The target is a Knr4/Smi1-like domain-containing protein from Bacillales, possibly a single domain of it: MDVREFANRFQKRYPEVDRYEVADHQDISEFEDRLGMKLPQSFCTFVSEFSNGIFLLDCEPIGGVSEKSPCGTVSKSKVILPDLPDKVHIRETDEFIASHRLISLTMFDAVANSNDHWVFICEDGTPNNEYRLGFISQSSKAIVKTLSSFEDWLTIFWDHDNEDEQAVPVFNTFYSTLDDRLEILSD

The starting design is a 66-residue helical minibinder: SVEKIKEQIRLVLRNVETFELKKEWIRRALRINGMTRKKVKEFIDVFEKHPDDLEVLFKKLEELIA

Predicted structure:
């Protein structure tokens, strides 16, 4: 599902939920210049039309692109994990990616004190910068899960959203299928 | 376990500087530990009234989990 359809479904299901002030095109352009990397077109649409960063479904701390974002900005993955090797292993495909090409989508976890996070795998020549996503394990210093795009990531989160009062949060269900869980869900 | 959630709340209160961000990180901590959005709202309403009173906050937390 694309970002605009996600936003429409979100507004219908949660009309009472306030979102953060959006970024404008100048905010995005200035941020990309400082970052040294182009962001996915779908993510640019997300921060400019939906929310400039957000705790997605009260769970996932998605970074924004300016000081207007209350949960901070996306950044080079080495800001979160200084110990990343220069070439990061992608386990599912046995590929290697230079660590400076990894841009965090999700922020440092102040609750779990965990550096596990989602990244854009910023590969040259990707149409509209719609990079694959990777999940970095702090323990292995490797990418242990990949998704085809940011919009695929949003679709998975939306499909796991559970409004039932007794339901397990989408975060617990989604991450329970990974080798490395966020420290929040364990001791 | 309720003790893990209490420690997560202590970490937020220690590490997060602004009151508004404390609320966001606490909502996340409660949601990822299985609390419904309704119960999370009830807890945050108490936090807004008693932001510095851990005894009140932890009593409310135990009530909501029970």
């Amino acid at each position: 599902m694309d970002v605009r359809e996600f936003a429409n479904r979100f507004q219908k299901r949660y009309p009472e939920v306030d979102r953060y002030e959006v970024a404008d095109h100048q905010d995005i352009s200035e941020f990309e210049d400082r970052l040294g990397m182009k962001l996915p077109q779908s993510f640019c649409t997300f921060v400019s039309e939906f929310s400039n960063g957000i705790f997605l479904l009260d769970c996932e701390p998605i970074g924004g692109v300016s000081e207007k974002s209350p949960c901070g900005t996306v950044s080079k993955s080495k800001v979160i994990l200084p110990d990343l090797p220069d070439k990061v292993h992608i386990r599912e495909t046995d590929e290697f990616i230079a660590s400076h090409r990894l841009i965090s989508l999700t922020m440092f976890d102040a609750v779990a004190n965990s550096n596990d996070h989602w990244v854009f795998i910023c590969e040259d020549g990707t149409p509209n910068n719609e990079y694959r996503l990777g999940f970095i394990s702090q323990s292995s210093k490797a990418i242990v899960k990949t998704l085809s795009s940011f919009e695929d990531w949003l679709t998975i989160f939306w499909d796991h959203d559970n409004e039932d009062e007794q339901a397990v949060p989408v975060f617990n269900t989604f991450y329970s299928t990974l080798d490395d869980r966020l420290e929040i869900l364990s001791d | 376990s309720v003790e893990k959630i209490k420690e997560q709340i202590r970490l937020v209160l220690r590490n997060v500087e602004t009151f508004e961000l404390k609320k966001e990180w606490i909502r996340r901590a409660l949601r990822i530990n299985g609390m419904t959005r309704k119960k999370v709202k009830e807890f945050i309403d108490v936090f807004e009234k008693h932001p510095d009173d851990l005894e009140v906050l932890f009593k409310k937390l135990e009530e909501l989990i029970a």

The target site mixes nonpolar residues (F55, C59, P61, V111) with acidic ones (D58, D109), spread over strands and loops. The binder meets it mainly with helix 2. All structures here are computed, and every change in binding is a prediction rather than a measurement. Each step mutates the best binder so far, called the reference.

## Step 1: R28W and T36R

Binder R28 touches target F55, C59 and P61, hydrogen-bonds to the C59 backbone and forms a salt bridge with D109. T36 touches target E165. This pair is worth a look, because it impairs predicted binding. No reliable pose emerges, but tryptophan cannot keep the salt bridge, which may contribute.

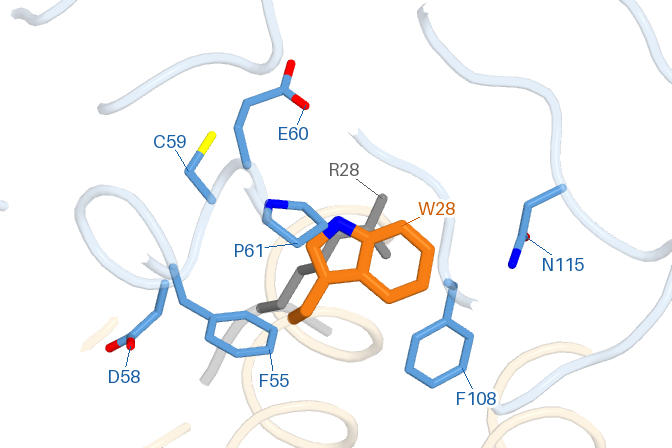
R28W near target F55, C59 and P61, with the old side chain gray, the new one orange and target residues blue. These views use one predicted model apiece and draw its polar contacts as dashes; some don't hold up in repeat predictions, and the text doesn't count them.

## Step 2: R28H and R37N

R28 changes again, now with R37, which touches target Y14, hydrogen-bonds to the L57 backbone and pairs with D58 and D161. If you make these mutations, predicted binding goes down. The pose is uncertain, though removing two positive charges from an acidic site is a plausible cost.

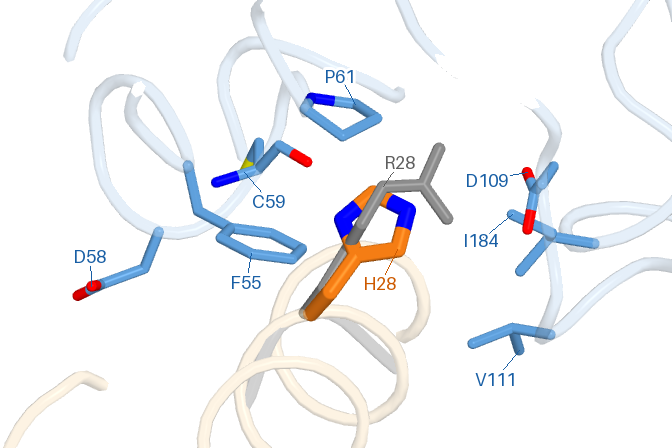
R28H laid onto the reference pose, near target F55, C59 and D109.

## Step 3: Q8G and L11N

In helix 1, Q8 rests on target V111, while L11 only grazes A110 and V111. Predicted binding after these mutations is stronger, and the variant becomes the reference.

G8 makes little contact, but N11 lies against target V111 and hydrogen-bonds to its backbone. Binder N15 gains contact with target F108 and a hydrogen bond to the A110 backbone, and binder T36 reaches target Q166. Amide side chains may suit the available backbone around V111, although neither mutation is tested alone.

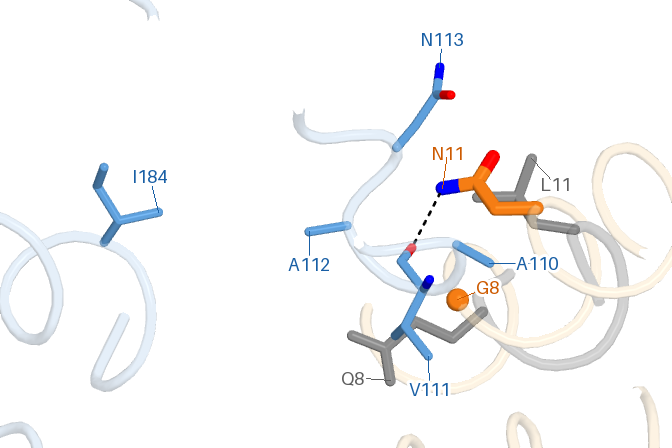
Q8G and L11N beside target A110, V111 and N113.

## Step 4: W25L and I32L

In helix 2, W25 covers target F55, P61, F108, D109 and A110, while I32 touches target F171. With two leucines, predicted binding comes out far weaker than for the reference. The binder cannot be placed confidently. Leucine probably covers too little of the surface that the tryptophan ring spans.

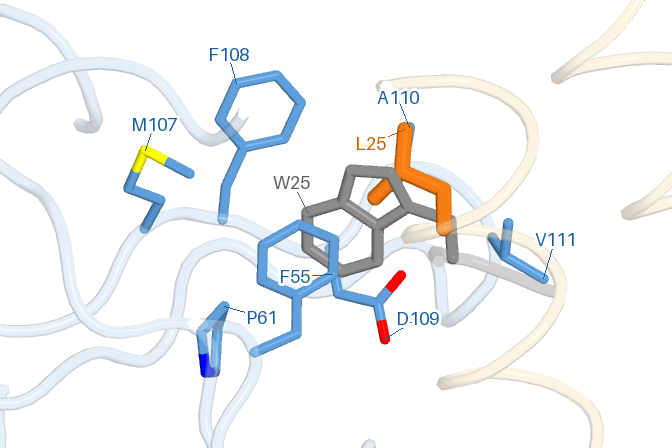
W25L among target F55, P61, F108 and A110.

## Step 5: W25R and R31Y

Here W25 is examined again, together with R31, which skims target residues 57–59 and 166–168. Predicted binding is greatly diminished. There is no dependable structure to inspect, but a flexible, charged arginine seems a poor substitute for a broad ring against target F55 and P61.

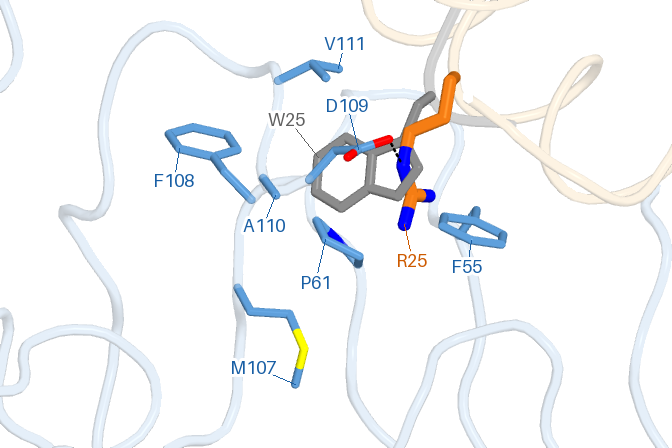
W25R facing target F55, P61 and D109.

## Step 6: K4F and A29W

K4 in helix 1 hydrogen-bonds to the backbone of target D187, and A29 in helix 2 sits against target V111. These mutations deserve a look, because they severely impair predicted binding. The pose is unresolved. Phenylalanine cannot make the lysine's hydrogen bond, and tryptophan may not fit where alanine does.

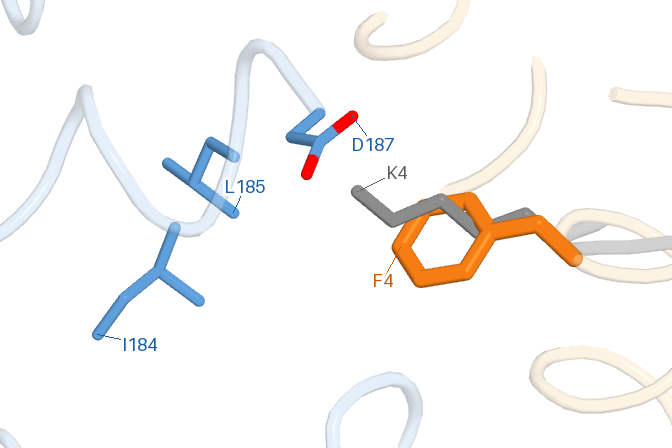
K4F laid onto the reference pose, near target I184, L185 and D187.

## Step 7: R28K and G34Q

R28 now touches target C59 and V111, hydrogen-bonds to the C59 backbone and pairs with E60 and D109. The binder's loop residue G34 brushes target A167. If you make both mutations, predicted binding goes up, and both carry forward.

K28 keeps the salt bridges and adds target F171, though it loses the hydrogen bond and approaches the positive R181. Q34 meets target P169, while binder W25 loses target F108. The shorter lysine may deliver the charge with a better fit, but Q34 could also contribute.

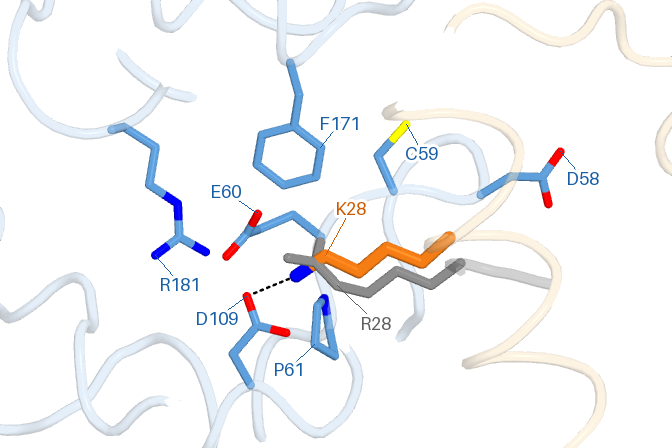
R28K near target E60, D109, F171 and R181.

## Step 8: W25L and R31V

W25 lies on target F55, P61, D109 and A110, while R31 hardly reaches target D58, A167 and P169. Predicted binding after these mutations is far weaker, with no trustworthy pose. A second large loss involving W25L, with a different partner, suggests that the ring matters.

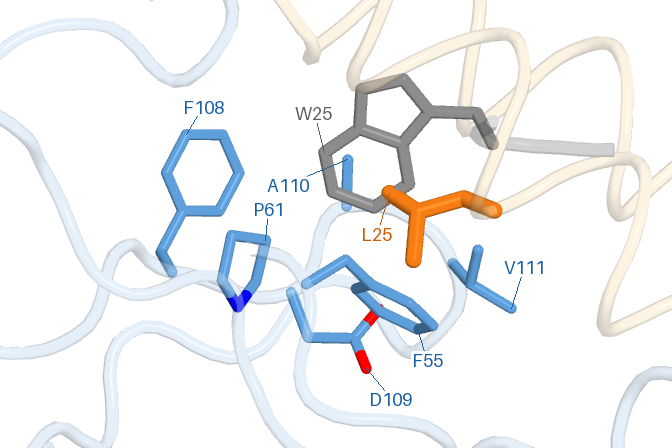
W25L beside target F55, P61, D109 and A110.

## Step 9: E24M and Q34G

E24 in helix 2 touches target F55 and sits near D58, another negative charge. Q34G restores the original glycine in place of the glutamine on target P169. With these mutations, predicted binding comes out stronger than for the reference, so this design takes over.

M24 nestles against target Y20, F55 and P70, and G34 only grazes target V168. Binder K28 gains target F55 and the C59 backbone hydrogen bond, while binder R37 loses its salt bridge to target D161. Methionine probably helps by removing repulsion and matching a nonpolar patch.

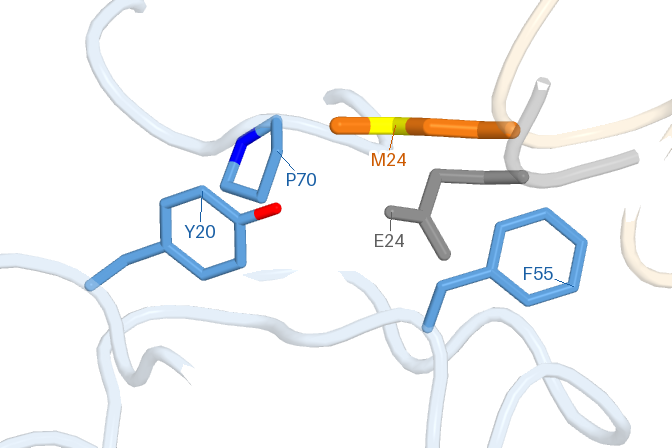
E24M with target Y20, F55 and P70.

## Step 10: N15D and I32L

Here two conservative-looking mutations are examined. N15 touches target F108 and hydrogen-bonds to N113. I32 touches target F171 and makes a backbone hydrogen bond with N172. Predicted binding is sharply diminished, and no clear pose results. Aspartate removes a hydrogen-bond donor and adds negative charge near an acidic site, while leucine branches differently from isoleucine. Either could be responsible.

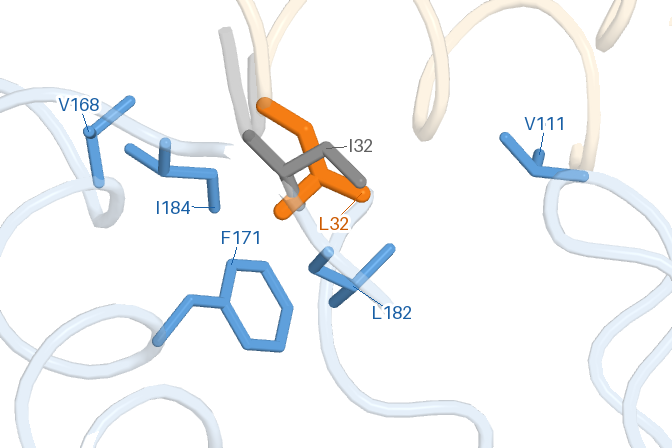
I32L near target V111, V168 and F171.

## Step 11: T18E and I65A

Neither T18, in a binder loop, nor I65, in helix 4, touches the target consistently. The pair is worth a look, because it improves predicted binding, giving a new reference. The replacements also lack lasting contacts, and binder I32 loses target F171. The contacts do not explain this gain.

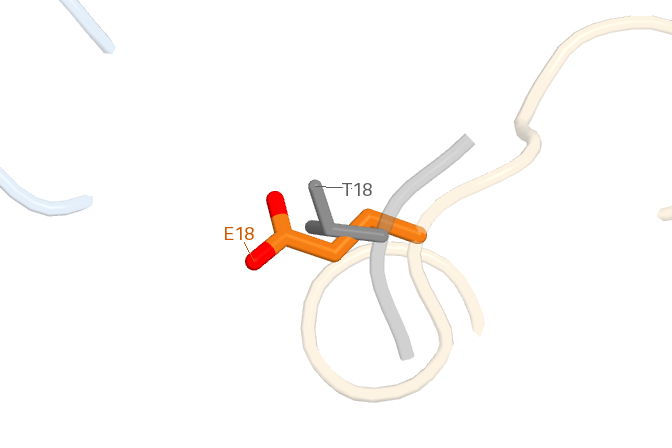
T18E, with no target residue close enough to draw.

## Step 12: K28R and T36S

K28 touches target F55, C59 and V111, hydrogen-bonds to the C59 backbone and pairs with D109. T36 brushes target D164. If you make these mutations, predicted binding goes down steeply.

R28 loses target F55 but adds a salt bridge to E60 and a backbone-to-backbone hydrogen bond with D58. S36 meets target E165, and binder N15, L21 and M24 also gain contacts. These additions leave the loss unexplained.

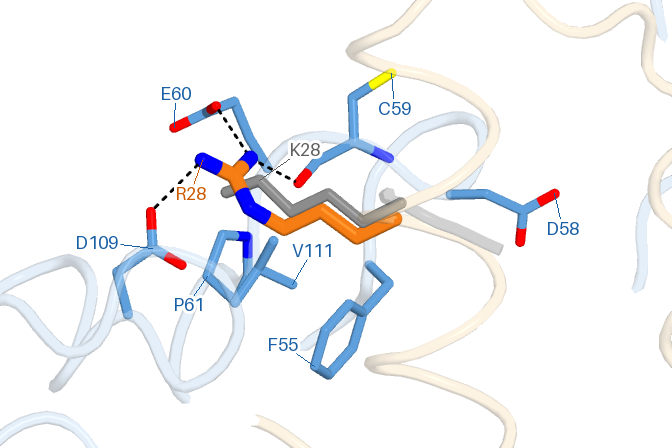
K28R near target F55, D58, E60 and D109.

## Step 13: K28R and M35L

K28, the partner of target D109, now changes alongside M35, a loop residue without stable target contact. Predicted binding after these mutations is far weaker. R28 sits much as in step 12, also touching target F171, and binder L21 gains target F55. Since L35 does not engage the target, arginine is the likelier cause.

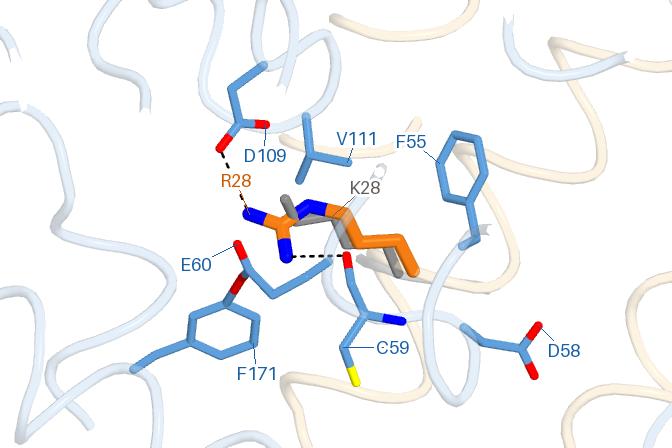
K28R near target C59, D109 and F171.

## Step 14: K28R and E55D

The same lysine changes with binder E55, which lies in helix 4 and has no persistent target contact. With this pair, predicted binding comes out weaker than for the reference. R28 repeats its step 12 contacts, binder N15 and M24 again gain contacts, and D55 remains unengaged. The recurring loss points to K28R, though the contacts do not show why.

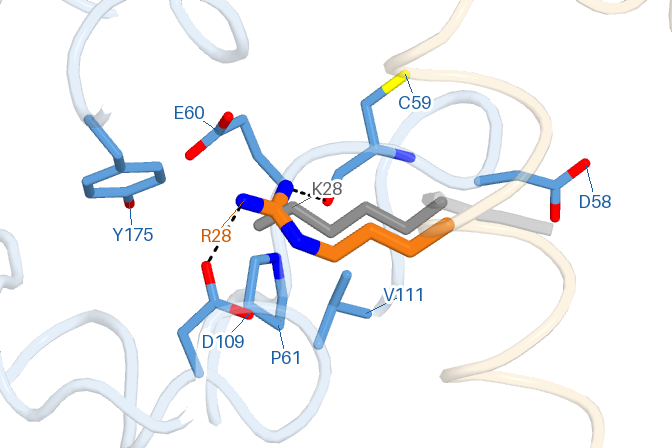
K28R beside target D58, C59, E60 and D109.

## Step 15: W25F and K28R

Here K28, on target C59 and D109, is examined with W25, which covers target F55, P61, M107, D109 and A110. Predicted binding is greatly diminished.

F25 gains target V111 but loses P61, R28 keeps the lysine's contacts, and binder N11 loses target N113. The smaller ring may fill the site less well, but K28R prevents a clean assignment.

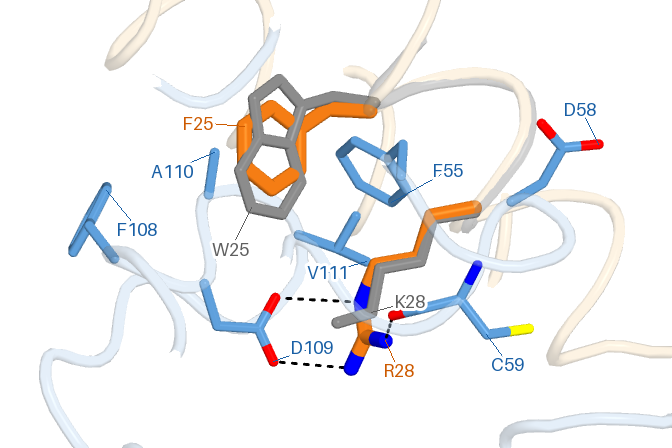
W25F and K28R near target F55, C59, D109 and V111.

## The resulting design

The best design carries Q8G, L11N, T18E, E24M, R28K and I65A, and is predicted to bind far better than the start.

Its sequence is: SVEKIKEGIRNVLRNVEEFELKKMWIRKALRINGMTRKKVKEFIDVFEKHPDDLEVLFKKLEELAA

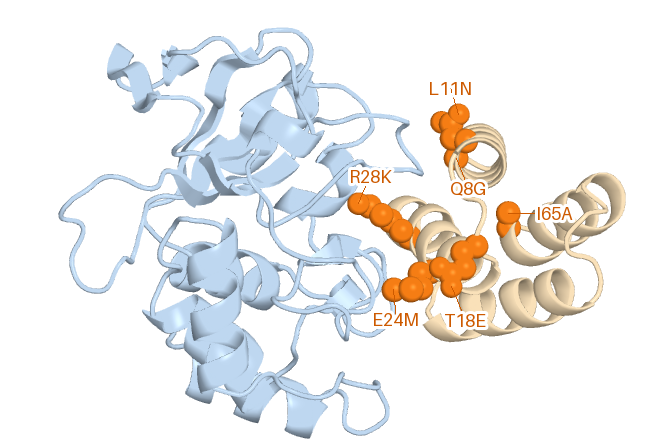
The final complex, with the target pale blue, the binder pale orange and side chains that differ from the start as orange spheres.

## What this target wants

Because the mutations come in pairs, preferences at single positions are inferences. The predictions favor an interface carried by helix 2. Position 25 suits tryptophan, spread over target F55, P61 and the nearby loop, since every replacement tried accompanies a large loss. Position 24 suits nonpolar methionine against target F55 and P70. Position 28 suits a positive charge for target D109, with lysine preferred to arginine.

Helix 1 supports this with asparagines at 11 and 15, which hydrogen-bond to the target's V111 backbone and N113. Binder V12 and A29 supply compact nonpolar contacts with target V111. Binder I32 and R37 extend the interface to target N172 and Y14, respectively.

The predictions argue against a smaller or charged residue at 25, an aromatic ring at 28 and an acid at 24. More tentatively, they disfavor aspartate at 15, bulk at 29 and leucine at 32. Extra contacts alone do not ensure stronger predicted binding.